# Substitutions in a minibinder against a GIY-YIG domain-containing protein

The target was a GIY-YIG domain-containing protein from the Bacteroidota/Chlorobiota group.

Target sequence: MKKFYVYILTNINKTVLYTGFTDDIVRRIQEHKDKKYEGFTNFYNVNRLVYFETHITVEYAMKRENQLKKWNRSWKNNLINKLNPDWKDLSENFNKKLTDLEFLELLFKNLNNPNRDSRLHGNEPEI

Starting binder sequence: SEEEKEENKKRIERLIELLEKLAEKYGKDDKIAIVGRMFEVLLNMYDKGDGDKDLEKRIKKIEKKLYQ

The two are predicted to dock like this:
């Protein structure tokens, strides 16, 4: 099934946010880190992935990207903080260490207590 | 193996049923971010399978509920 990603990047100091859209999140983030793009993200070193969401309908993804681009900083901060309060670079976890079943069990276990387990922040494994 | 494929299909169907219920219940709740991550896991499991059009249809309905 074809996937579409809406994502938010930041710089090291967390002073700038960039909202984007792609059908290949791994390649797109690597391209930002390699400075393959001219313009805003390259000039300001905006290449840390702090949020992403997955869509299968391109129209929903495009609508969502436009919505997030219009949000003020406070609303974007709240969205990021729900699953990534430490603002870790989520691209560092693209190599999953957990099976899909193990990850699902972790998510389901924390559905009623989302603030107890830091492992929900970007697939970061813990013992 | 054919047993592993059948087990994976059963897991996908059970996860779809769970997400259909949770998306109906929590579609506008602050917990939607976690349910959305379960949706991502569902997509990964579906892509490892043989591609079932009936399952795909149900998955698209879940997406609409989560992000509309």

All structures and binding effects described here were predicted by a model, and experiments might show something different.

## Trial 1: L18F, D47K, E56D and Q68L

Introducing L18F, D47K, E56D and Q68L made predicted binding much weaker, and the starting design remained the incumbent. Binder D47 had formed a salt bridge with target K3 and a hydrogen bond to the target M1 backbone. Binder L18, E56 and Q68 had rested on target F108, M1 and Y60, respectively. A lysine facing K3 would plausibly be repelled, but the variant could not be placed reliably, and any of the substitutions could have contributed.

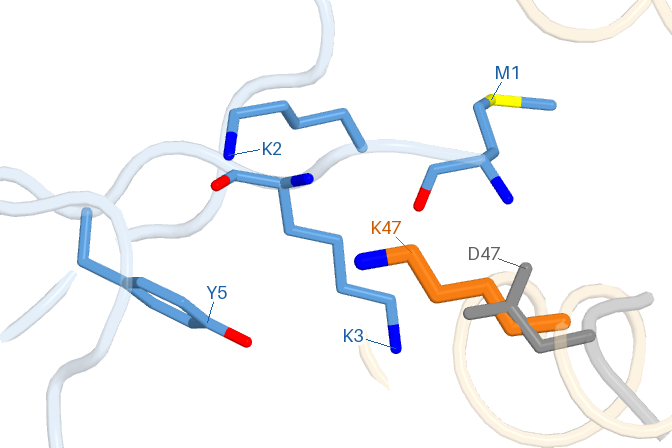
Binder D47K is overlaid on the earlier pose near target M1 and K3, with the old side chain gray, the new one orange and target residues blue. Throughout, dashed lines are the polar contacts of just the one model drawn; the text counts only contacts that most of the models share.

## Trial 2: D47S and I59E

With D47S and I59E, computed binding went down. No dependable pose emerged, but serine could not have kept the salt bridge to target K3. In the binder's third helix, I59 had packed against target M1, and a charged glutamate probably suited that nonpolar partner less well.

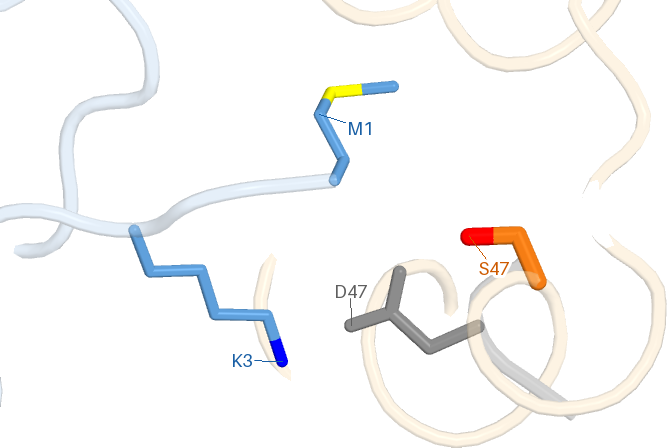
Binder D47S is overlaid on the earlier pose beside target M1 and K3.

## Trial 3: E40N and V41E

The pair E40N and V41E, in the binder's second helix, lowered predicted affinity. E40 had only grazed target F52 and T54, whereas V41 had packed against target D100 and F103. The new contacts were uncertain, although a carboxylate at binder position 41 would probably be unfavorable between an aspartate and an aromatic ring.

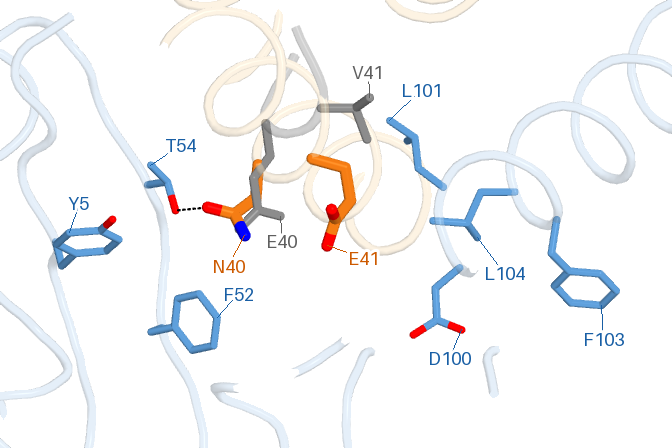
Binder V41E and E40N are shown with target F52, T54, D100 and F103.

## Trial 4: A33G and Y67Q

Predicted binding was weaker after A33G and Y67Q. Binder A33 had touched target L83, and binder Y67 had lain against target H55. Glycine removed a methyl group and may have loosened the second helix, while glutamine gave up an aromatic face. The variant had no reliable pose, and these effects could not be separated.

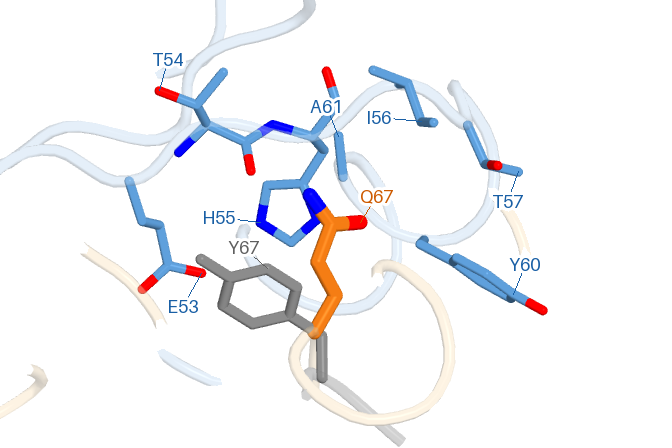
Binder Y67Q is overlaid on the earlier pose near target E53, H55 and Y60.

## Trial 5: E40Q and L55I

Combining E40Q with L55I made predicted affinity much higher, and this variant became the incumbent. Binder Q40 packed against target T54, which the glutamate had scarcely reached. Neither leucine nor isoleucine at binder position 55 made steady target contact.

Elsewhere, binder R37 gained a salt bridge to target E124, and binder R11 and D30 gained packing against target L101 and K82, respectively. Binder L43 lost its contact with target K3. A neutral amide with glutamate's reach may have been easier to bury beside T54, although L55I could also have helped from within the binder.

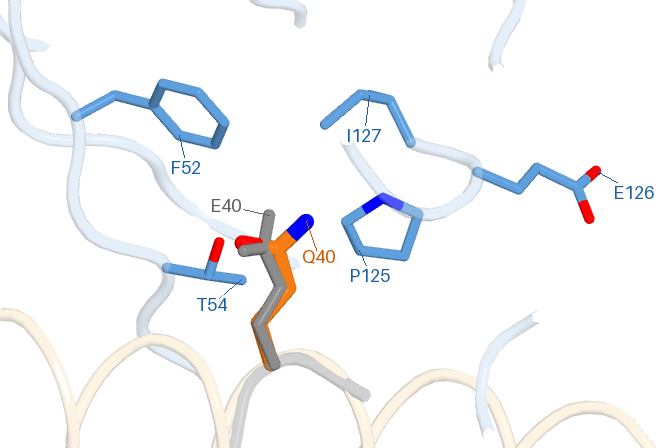
Binder E40Q is shown with target F52, T54 and E126.

## Trial 6: F39N and E63L

Computed binding went down sharply with F39N and E63L. In the third helix, binder E63 had hydrogen-bonded to the backbone of target I56 and T57 and to the T57 side chain, while also packing against target Y60. Leucine's side chain could supply none of those hydrogen bonds. Binder F39 had only brushed target T54, but asparagine there may have destabilized the second helix. The variant's placement was unresolved.

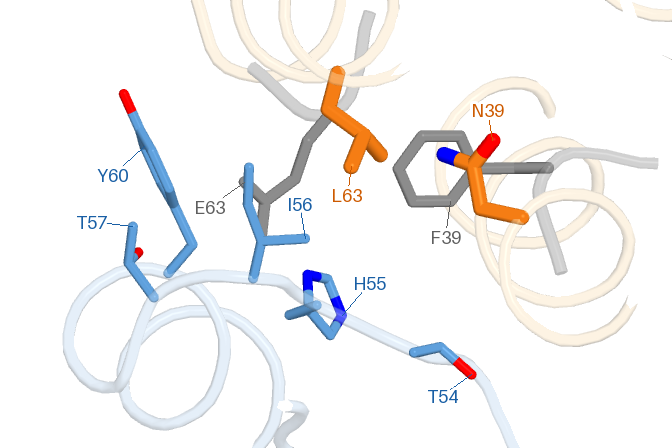
Binder E63L and F39N are shown with target T54, I56, T57 and Y60.

## Trial 7: I32K and I34V

The substitutions I32K and I34V gave stronger predicted binding, and both were carried forward. The smaller binder V34 kept contact with target L83, L107 and L111 and exchanged target P114 for K82. Target L111 also gained packing from binder Y26 and M38, and a hydrogen bond to its backbone from binder K31.

In the binder's loop, I32 had hardly touched target R64 and L79, and K32 brought a positive charge close to R64, which did not explain the gain. A closer fit around target L111 may have outweighed that repulsion.

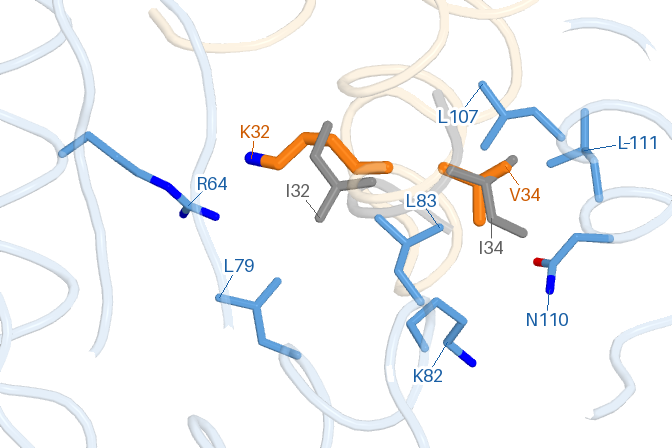
Binder I34V and I32K are shown with target R64, K82, L83, L107 and L111.

## Trial 8: E24Q and F39I

With E24Q and F39I, predicted affinity was much lower. Binder E24 had made no steady target contact, while binder F39 had packed against target I56. Isoleucine, smaller and branched near the backbone, may have filled the ring's space poorly, but there was no trustworthy pose to confirm this.

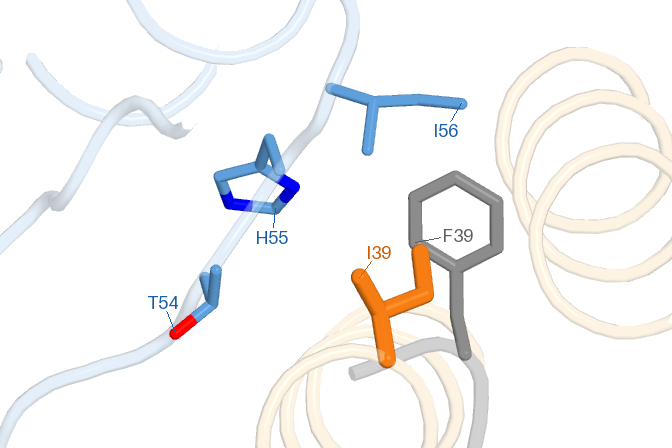
Binder F39I is shown with target T54, H55 and I56.

## Trial 9: A33L, R37M, F39L and Q40H

Altering the second helix with A33L, R37M, F39L and Q40H weakened predicted binding greatly. Binder R37 had combined packing against target F52, L83, F103 and L107 with a salt bridge to target E124. In a shifted pose, M37 kept the leucine contacts and added target K82, but lost the aromatic partners and the salt bridge.

Binder position 33 moved from target K82 to I127, and binder L39 had no steady target contact. Binder H40 formed hydrogen bonds to the backbone of target F52 and T54, which apparently did not compensate for the other changes.

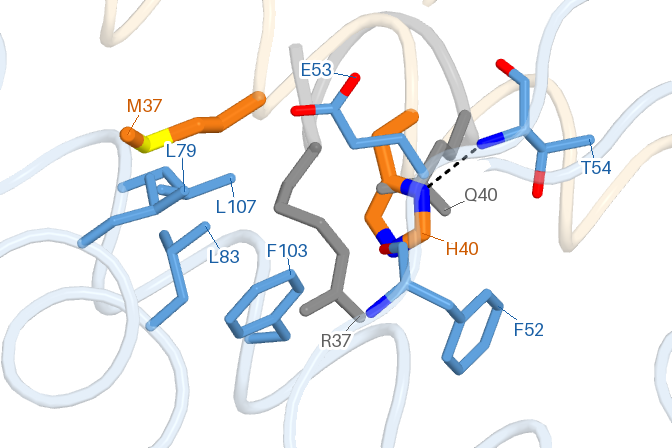
Binder R37M and Q40H are shown with target F52, T54, L83, F103 and L107.

## Trial 10: R37F, L43E, E56P and E63Q

Computed binding went far down for R37F, L43E, E56P and E63Q. The variant had no settled pose, and several causes were plausible. Binder F37 could not form the salt bridge to target E124, and binder E43 put a charge where leucine had packed against target K3, T54 and I56. Proline may have distorted the third helix near target M1, while binder Q63 altered the group that had hydrogen-bonded to target I56 and T57.

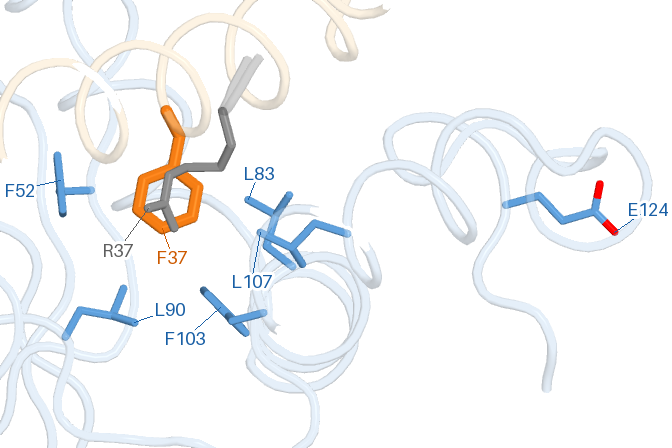
Binder R37F is shown with target F52, L83, F103, L107 and E124.

## Trial 11: K31Y, R37L, E56P and Y67E

A variant carrying K31Y, R37L, E56P and Y67E had much lower predicted affinity. In the incumbent, binder K31 had hydrogen-bonded to the target L111 backbone, and binder Y67 had rested on target E53 and H55. The new geometry was uncertain. Losing the arginine's charge and placing proline in a helix were again possible causes, as was repulsion between binder E67 and target E53.

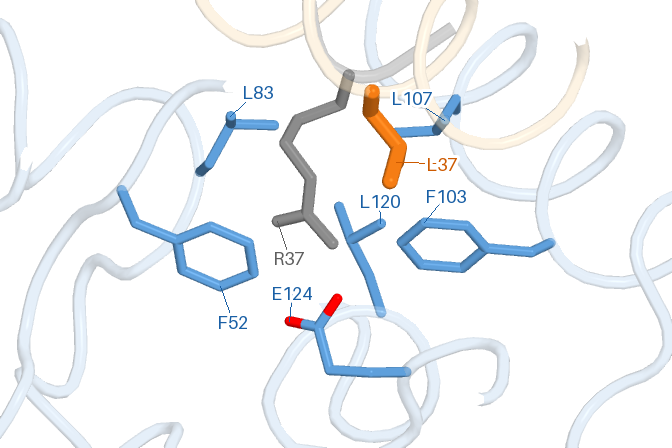
Binder R37L is overlaid on the earlier pose among target F52, L83, F103, L107 and E124.

## Trial 12: E13L, E24Q, V35M and E56M

Together, E13L, E24Q, V35M and E56M raised predicted affinity, giving a new incumbent. Of the new binder residues, only M56 made steady target contact, packing against target M1 as the glutamate had. Methionine plausibly suited that nonpolar neighbor better, but no substitution was tested alone.

The pose also shifted. Binder R14 gained contact with target F108, and binder L18 with target L107 and L111. Binder L22 and Y26 left L111, and binder K31 lost its hydrogen bond there. The presence of E24Q in this variant suggested that F39I had been the costly change in trial 8.

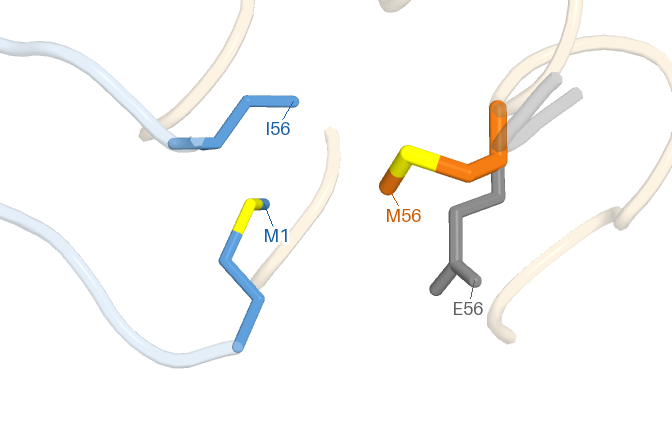
Binder E56M is shown with target M1 and I56.

## Trial 13: F39I and K53S

Predicted binding was much weaker with F39I and K53S. In the incumbent, binder F39 only skimmed target T54 and binder K53 had no steady target partner. These contacts did not explain the loss, and the variant could not be positioned with confidence.

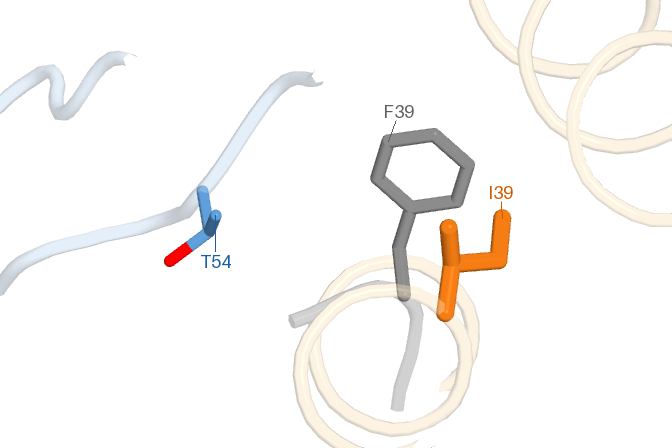
Binder F39I is shown beside target T54.

## Trial 14: G27P and F39I

Pairing G27P with F39I sent computed binding steeply down. Binder G27 lay in a loop without steady target contact, where proline may have restricted the backbone. No reliable pose was obtained, but the recurrence of F39I suggested that the ring mattered beyond its slight contact with target T54.

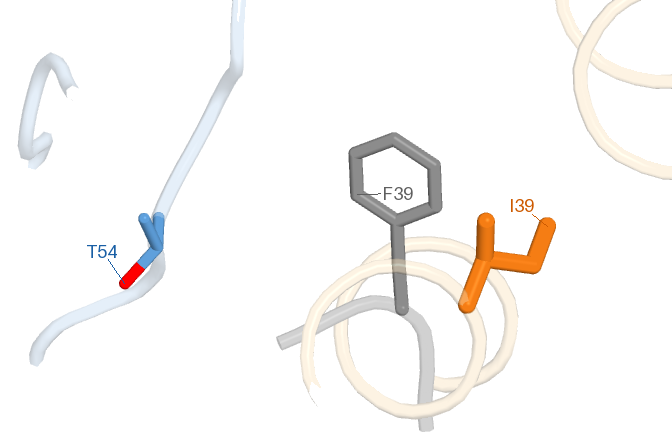
Target T54 is drawn next to binder F39I.

## Trial 15: F39I and G51A

For F39I with G51A, predicted affinity was far lower. Binder I39 grazed target T54 much as phenylalanine had, and binder loop position 51 still lacked steady target contact. The pose moved, however. Binder N8, R11 and L15 gained contacts with target L101, E105 and F108, respectively, while binder R14 left target F108 and binder L18 left target L107 and L111. F39 may therefore have helped to position the binder's helices.

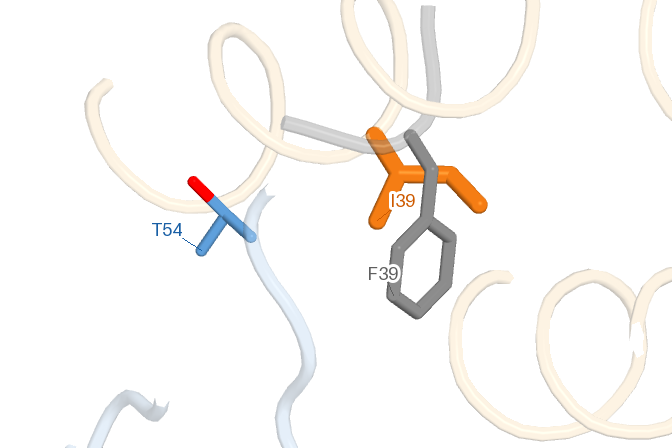
The binder substitution F39I appears with target T54.

## Trial 16: F39I and D50N

The combination of F39I and D50N gave much weaker predicted binding. Binder D50, a loop residue, had no lasting target contact to lose, and the variant's pose was uncertain. F39I, shared with the preceding trials, was the likelier cause despite its marginal position at the interface.

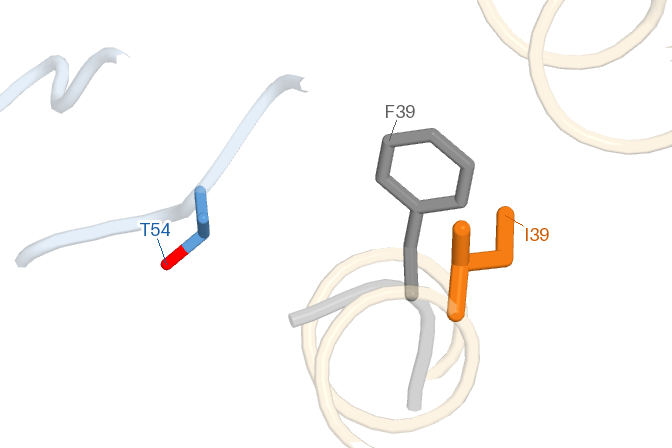
Binder F39I and target T54 are shown in close-up.

## Trial 17: K31F and A33L

Computed binding went down greatly after K31F and A33L. Binder K31 had lain against target W75, whereas F31 found no steady partner. Binder L33 kept alanine's contacts with target K82 and L83 and added target L79 and I127. Nearby, however, binder D30 lost its hydrogen bonds to target R64 and Q67 and its packing against target W71. Either bulky replacement may have displaced the loop, at a cost greater than the added packing could repay.

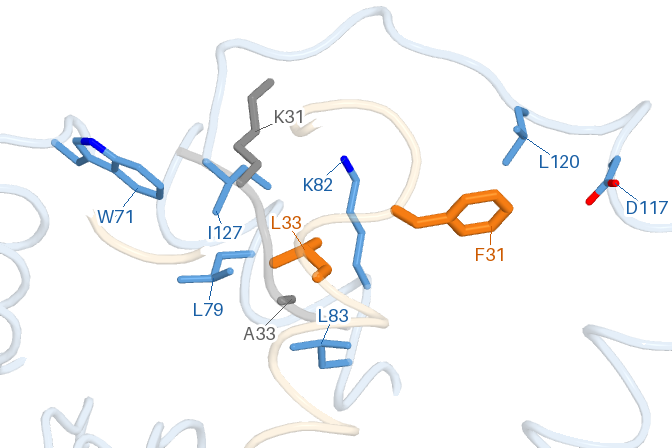
Binder A33L and K31F are shown with target W71, L79, K82, L83 and I127.

## Trial 18: R11V and F39I

With R11V and F39I, predicted affinity was much lower. Binder V11 retained arginine's contact with target L101, and binder I39 packed against target T54, so the local contacts offered little explanation. As in trial 15, the pose shifted, separating binder R14 from target F108 and binder L18 from target L107 and L111. New interactions, including a salt bridge between binder D29 and target R64, apparently did not offset this.

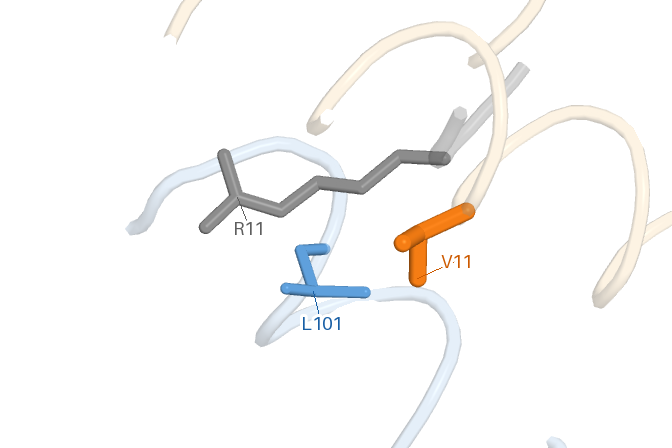
Binder R11V is shown beside target L101, with the old binder overlaid on the new pose.

## Trial 19: R14Y and A33Y

Introducing R14Y and A33Y left predicted binding far weaker. Binder Y14 scarcely reached target F108, against which arginine had packed, while binder Y33 still contacted target K82 and L83. In the shifted pose, binder K48 gained a salt bridge to target D100, but binder L18 lost target L107 and L111, and binder D30 lost its backbone hydrogen bond to target R64. Either tyrosine could have driven the rearrangement.

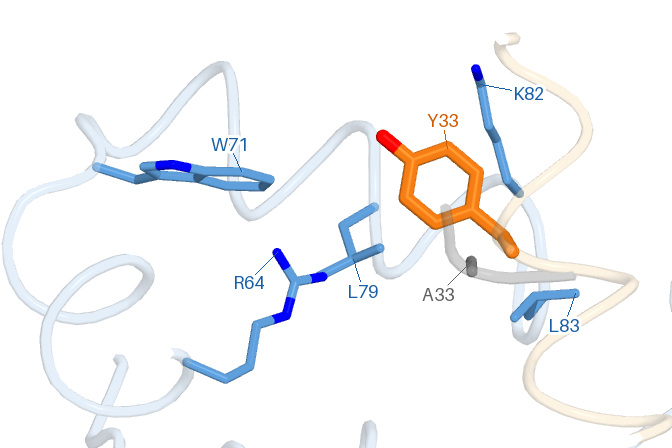
Binder A33Y is shown with target R64, W71, L79, K82 and L83.

## The design with E13L, E24Q, I32K, I34V, V35M, E40Q, L55I and E56M

The best design overall was the incumbent from trial 12, which also carried the substitutions from trials 5 and 7. Its predicted binding was much stronger than that of the starting design, and its interface was modelled with confidence.

Final binder sequence: SEEEKEENKKRILRLIELLEKLAQKYGKDDKKAVMGRMFQVLLNMYDKGDGDKDIMKRIKKIEKKLYQ

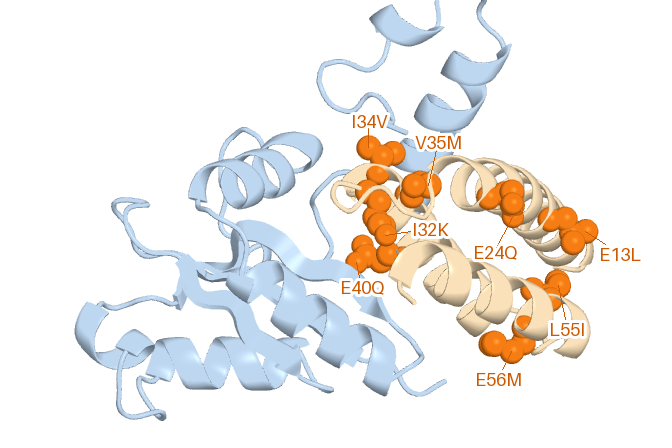
The whole final complex is shown with the target pale blue, the binder pale orange and the side chains that differ from the start as orange spheres.

## What the target wanted from a binder

The predictions favored nonpolar side chains at binder L15, L18, M38, V41 and M45, covering the target's helical patch of F103, L104, L107 and L111. Beside them, they favored compact residues at binder positions 33 and 34 near target K82 and L83. Binder R37 offered both packing and a positive charge, which paired with target D100 in the final design.

Polar contacts surrounded this patch. The favored arrangement had a neutral glutamine at binder position 40 hydrogen-bonded to target T54. It also had acidic residues at binder position 47 for target K3, at 63 for target I56 and T57, and at 30 for target Q67. Binder M56 lay against target M1, and the ring of binder Y67 against target H55 and Y60.

The predictions disfavored every variant that replaced binder F39, even though its direct contact was slight, which suggested a structural role for the ring. They also disfavored variants that replaced binder R37, D47 or E63, put glycine or a bulky residue at position 33, put glutamate at position 41, 43 or 59, or placed proline at position 56. Because every trial combined substitutions, these preferences remained inferences, with the most consistent support for keeping F39.